Designing a minibinder against a Perkinsus ubiquitin-like domain-containing protein

Target sequence, from the Perkinsus ubiquitin-like domain-containing protein: MQEVTVVPPPPPPLLLFVVNVKTAATVWIEVSQSDKVSMLKNYTLKKTGIPVEEQILLHSGEELKDEYVLRDCAAALQDNNVVHLVDRRDAPGEITAEEAVTGEAVPAAAHTNN

Starting binder: DEEALREVEAIAARYGDEDARHLAKFVRNLYRQRRERGESLSWVLSRFRYGRRLLPNGDPRLFDEVERVVERFAREEAQ

Every structure and effect described here comes from a computational model of the interface, and none is measured.

1. What does R21E, in helix 2 of the starting binder, do? Prediction: it is deleterious. R21 forms a salt bridge with target E30, whereas glutamate makes no stable contact and is probably repelled. Binder K25 also loses its contacts with target P13 and L15. The starting binder remains the parent, the design to beat until a candidate improves on it.

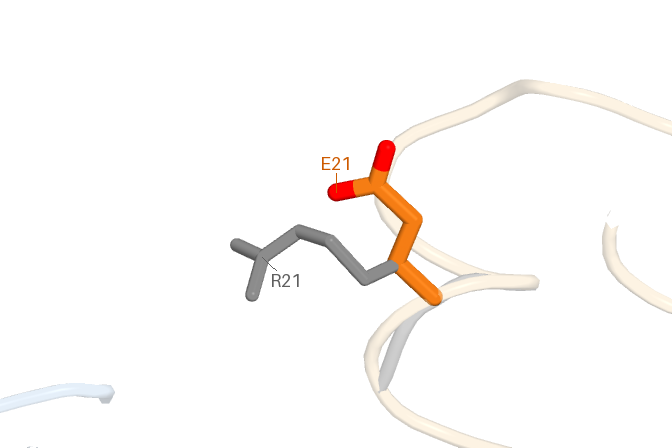
R21E, with the old binder laid onto the new pose, the old side chain gray and the new orange; target residues, blue in close-ups, are too distant to appear here. Dashes in these pictures mark polar contacts in a single prediction; a bond that most other predictions lack is treated as absent in the text.

2. What follows from L30V, further along that helix? Prediction: the substitution is neutral. Leucine and valine both only graze target N80, so shortening the side chain probably sacrifices little, although binder R37 loses its hydrogen bond to target Q78.

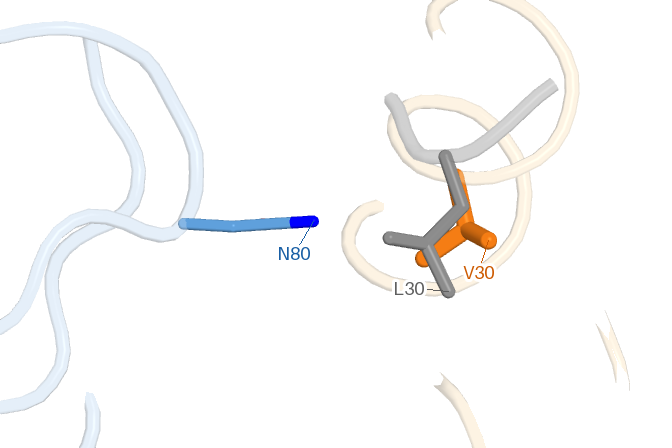
L30V beside target N80.

3. How does H22F in helix 2 fare together with L55A in the loop after helix 3? Prediction: the pair is severely damaging, leaving no reliable binding pose. In the parent, H22 lies against target L15, W28 and E30 and hydrogen-bonds to E30, while L55 covers target F17, T26 and W28. Phenylalanine cannot make that bond and alanine offers little surface, so either could be responsible.

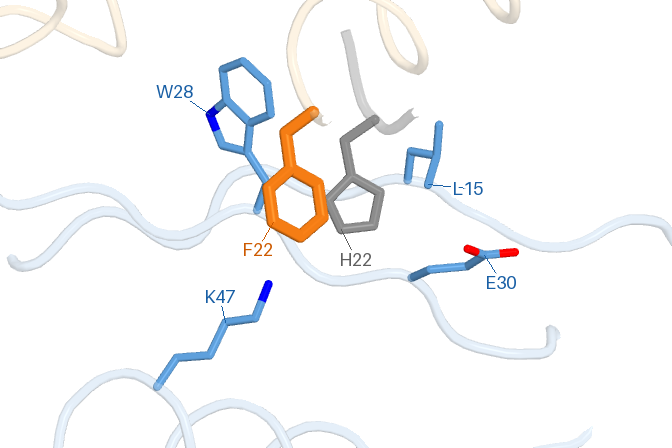
H22F among target L15, W28, E30 and K47.

4. What about H22Y alone? Prediction: the modelled interface deteriorates. Tyrosine still rests against target L15, W28 and E30 but loses the hydrogen bond to E30, suggesting that histidine supplies a well-placed polar group as well as a ring.

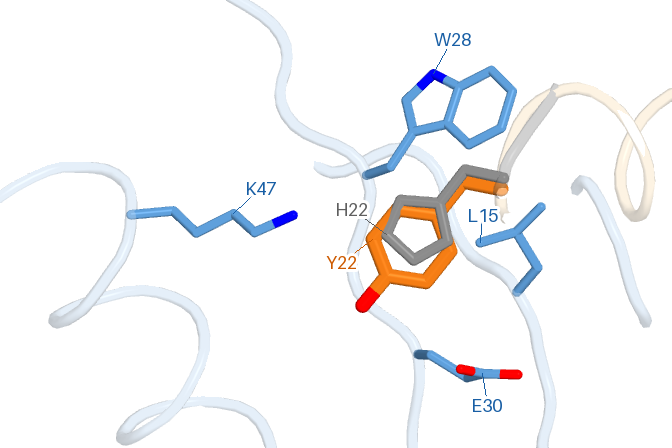
H22Y with target L15, W28, E30 and K47.

5. What happens with K25L and N29R, both in helix 2? Prediction: they are strongly deleterious, and the binder cannot be placed with confidence. K25 normally hydrogen-bonds to the backbone of target P13, touches L15 and pairs with E30, while binder N29 hydrogen-bonds to target D79 and N80. Leucine lacks the charge and arginine may be too long, but their effects cannot be separated.

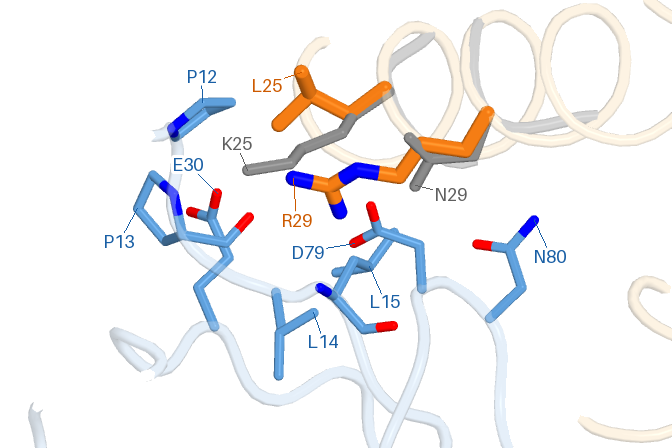
K25L and N29R laid onto the parent's pose, near target P13, L15, E30, D79 and N80.

6. Does Q33N, a shorter amide in helix 2, matter? Prediction: it is highly damaging. The hydrogen bond from Q33 to the backbone of target D79 disappears, and the pose shifts, with asparagine meeting target N114. Binder R37 also loses target Q78, and binder L55 loses target T26. Shorter reach may favor this different arrangement.

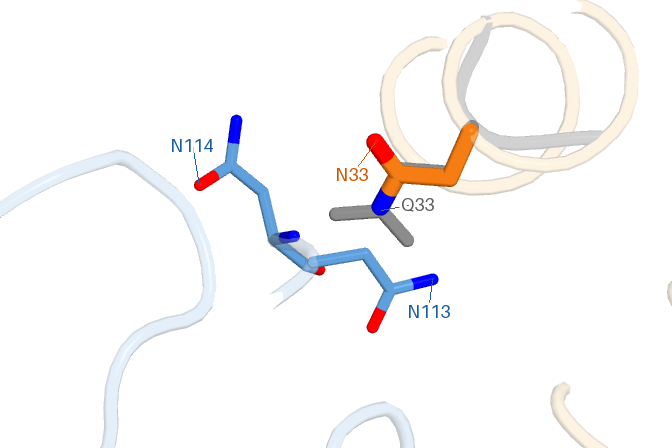
Q33N near target N113 and N114, with the old binder laid onto the new pose.

7. How does the interface respond to L54M in helix 3? Prediction: it deteriorates. Methionine keeps the contact with target F17 and the backbone hydrogen bond to T26, but trades packing against T26 for V82. Binder N29 also loses its bond to target D79. Branched leucine may fit this strand surface better.

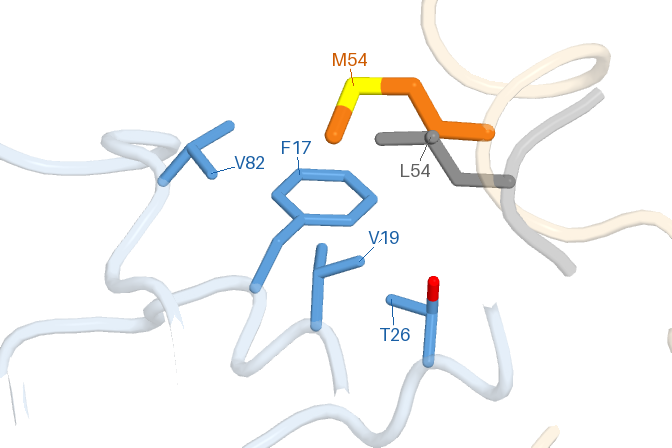
L54M with target F17, V19, T26 and V82.

8. What do H22K and R34Y do in helix 2? Prediction: together they are severely deleterious, and no dependable pose emerges. R34 has no lasting target contact, so removing the histidine ring from target L15, W28 and E30 is the likelier cause, though this candidate does not isolate it.

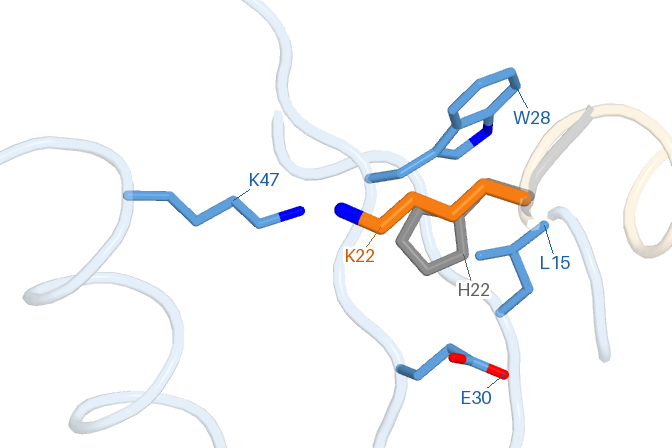
H22K laid onto the parent's pose, with target L15, W28, E30 and K47.

9. What is the effect of L23Y in helix 2? Prediction: it is very damaging, leaving the binder's placement uncertain. L23 sits against target W28, where a larger ring bearing a polar hydroxyl may not fit.

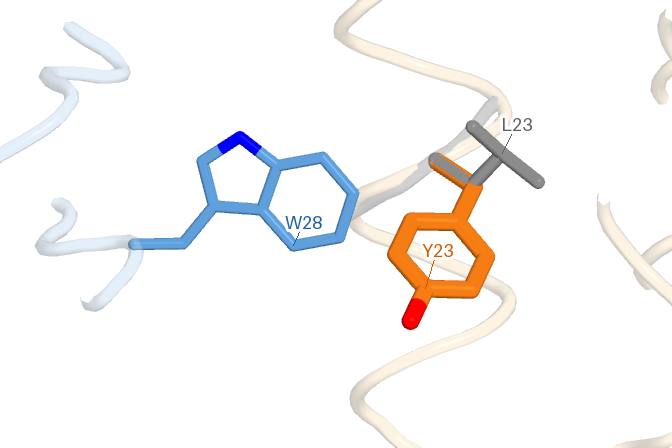
L23Y laid onto the parent's pose, beside target W28.

10. How does R21Y compare with the parent? Prediction: it is tolerated, with no clear gain. Tyrosine replaces the salt bridge to target E30 with a hydrogen bond and packing. Binder K25 gains packing against that glutamate while H22 loses its bond to it, so the changes may roughly cancel.

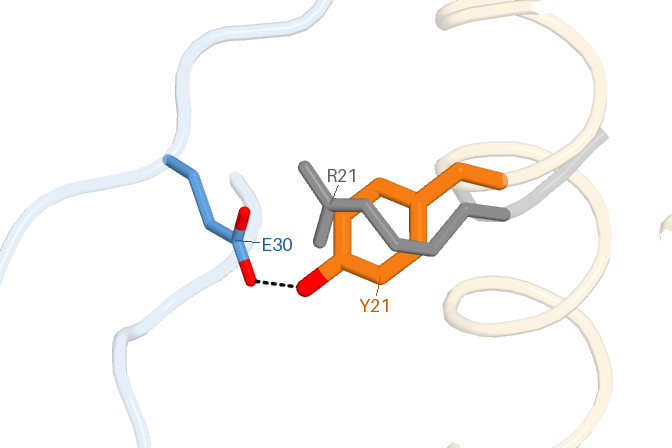
R21Y beside target E30.

11. What comes of N57S, in the loop after helix 3? Prediction: the effect is neutral. Neither side chain steadily touches the target. The bond from binder R37 to target Q78 again disappears without evident cost, suggesting that it contributes little.

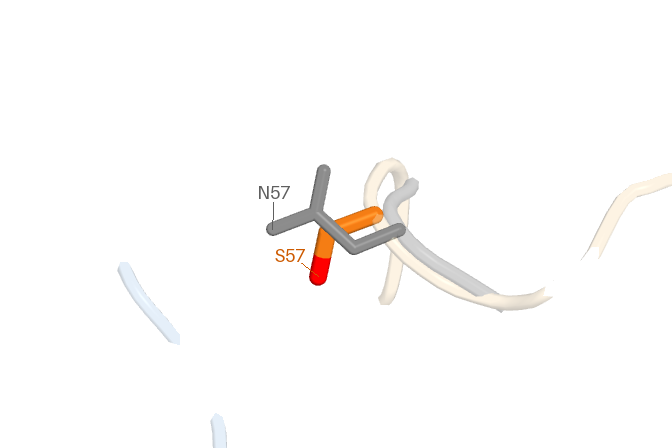
N57S, with no target residue close enough to draw.

12. What if Q33I in helix 2 accompanies L55M in the loop? Prediction: the modelled interface improves, and this candidate becomes the parent. Isoleucine gives up the bond to target D79, and binder R37 loses target Q78. Methionine keeps leucine's contacts with target F17, T26 and W28. Its flexibility may suit that largely hydrophobic patch, but the contacts do not explain the gain, and neither substitution can be credited alone.

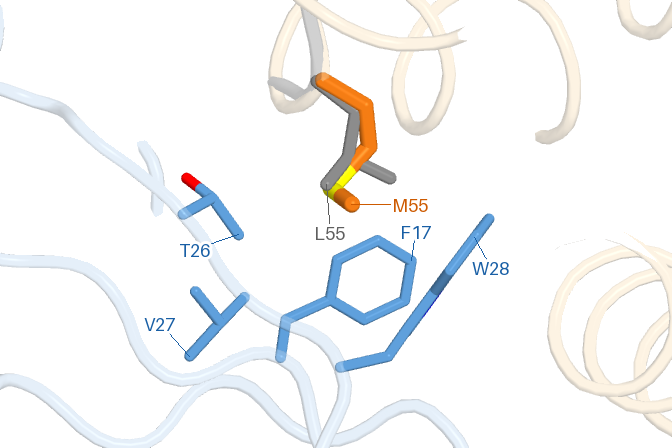
L55M with target F17, T26, V27 and W28, the old binder laid onto the new pose.

13. How do R47E and Y50M in helix 3 affect this parent? Prediction: they are strongly deleterious, and the pose shifts. Binder position 47 has no stable target contact before or after, and methionine loses only tyrosine's faint touch on target A109. These contacts leave so large an effect unexplained.

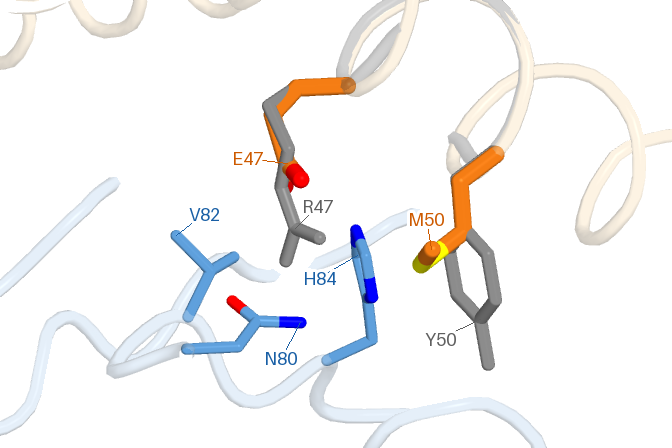
R47E and Y50M near target N80, V82 and H84, the old binder laid onto the new pose.

14. What results from R21L with F26E in helix 2? Prediction: the modelled interface deteriorates sharply, with no trustworthy pose. In the parent, F26 nestles against target F17, W28 and N80, where burying a charge would probably be costly. Leucine also cannot keep the salt bridge to target E30, so both substitutions may contribute.

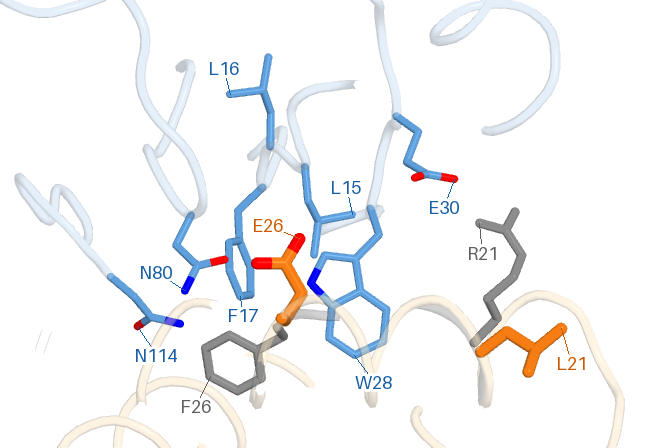
R21L and F26E laid onto the parent's pose, near target L15, F17, W28, E30 and N80.

15. How does H22E fare? Prediction: it is severely damaging, and the model finds no convincing placement. Glutamate removes the ring that lies against target L15 and W28, and probably repels target E30, histidine's hydrogen-bond partner.

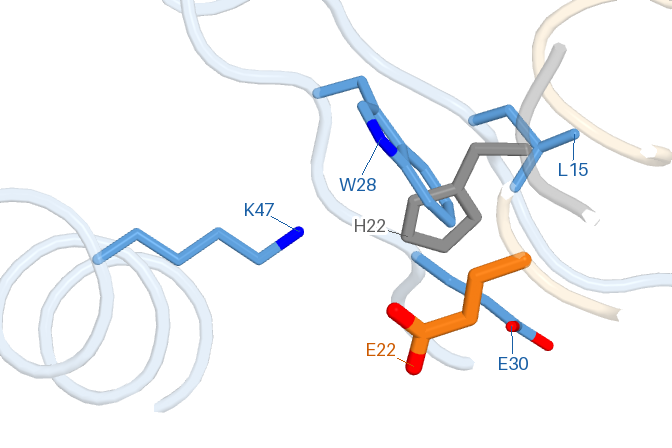
H22E among target L15, W28, E30 and K47.

16. What does K25N do by itself? Prediction: the substitution is highly deleterious, leaving the pose unresolved. Asparagine is uncharged and probably too short to span target P13, L15 and E30 as lysine does.

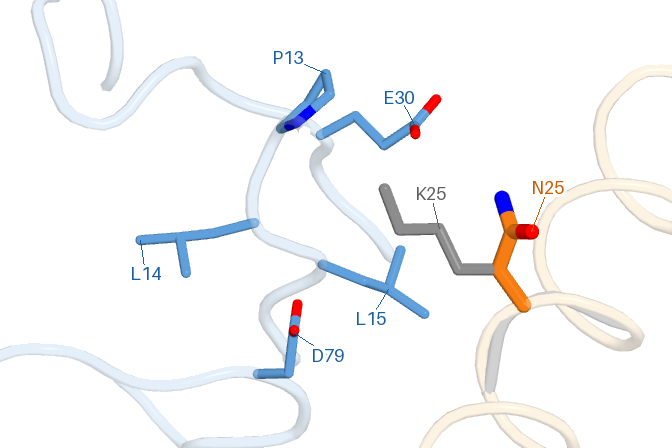
K25N laid onto the parent's pose, with target P13, L14, L15, E30 and D79.

17. What happens when helix 2 carries L30N? Prediction: the substitution is beneficial and joins the parent. Where leucine only brushes target N80, asparagine hydrogen-bonds to it. Since valine is neutral here, the gain plausibly comes from giving this polar loop residue a polar partner.

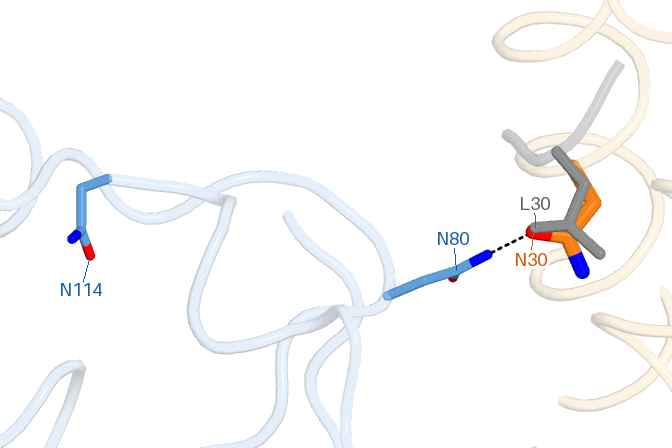
L30N with target N80 and N114.

18. How does L23Y behave alongside N29T? Prediction: the pair is strongly damaging, with no reliable pose. In this parent L23 touches target W28, while N29 lies against target D79 and N80 and hydrogen-bonds to N80. L23Y alone is similarly damaging in candidate 9, so threonine's own effect remains unknown.

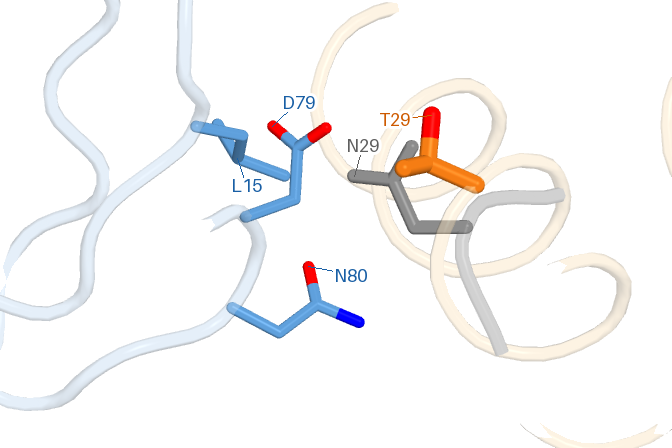
N29T laid onto the parent's pose, near target L15, D79 and N80.

19. What does P56A do in the loop after helix 3? Prediction: it is advantageous and is carried forward. Neither residue steadily contacts the target, but binder L54 gains packing against target T26, and binder M55 against target V27. Removing proline's backbone constraint may let these neighbors settle closer.

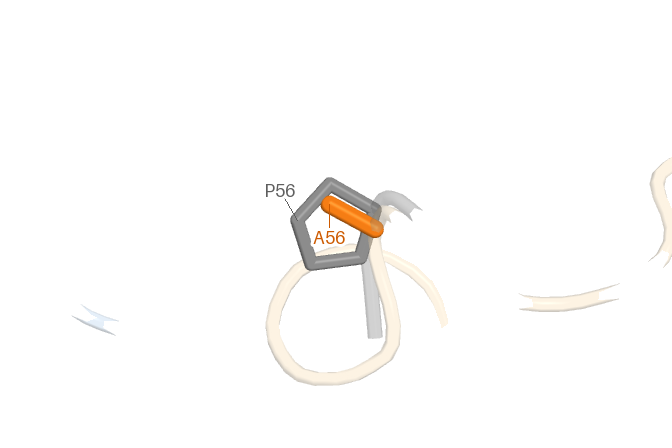
P56A, with no target residue close enough to draw.

The best design carries L30N, Q33I, L55M and P56A. It is predicted to be far better than the start, and its interface is modelled with confidence.

Final binder: DEEALREVEAIAARYGDEDARHLAKFVRNNYRIRRERGESLSWVLSRFRYGRRLMANGDPRLFDEVERVVERFAREEAQ

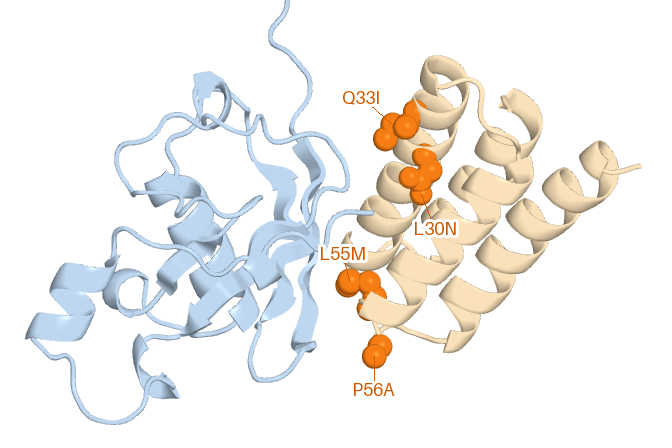
The final complex, with the target pale blue, the binder pale orange and the substituted side chains as orange spheres.

The predictions favor a binder that covers the target's strand surface around F17 and W28 with hydrophobic side chains. Binder L23, F26, L54, M55 and F63 provide this cover, and alanine at 56 appears to help the loop fit. Shape seems to matter too, since tyrosine at 23 and methionine at 54 are both disfavored.

Around that patch, they favor well-matched polar partners. Target E30 is best served by histidine at binder position 22, lysine at 25 and a hydrogen-bond donor such as arginine or tyrosine at 21. At the target's D79 and N80 loop, binder N29 and N30 supply hydrogen bonds and R32 a salt bridge. Binder E18 also pairs with target K47 in the final model, although E18, R32 and F63 are never varied.

The predictions argue against placing acids near target E30, replacing binder H22 or shortening K25. Binder position 33 can do without its hydrogen bond when isoleucine comes with L55M, but asparagine there is strongly disfavored. So is R47E with Y50M, a reminder that residues with almost no target contact can still alter the modelled pose.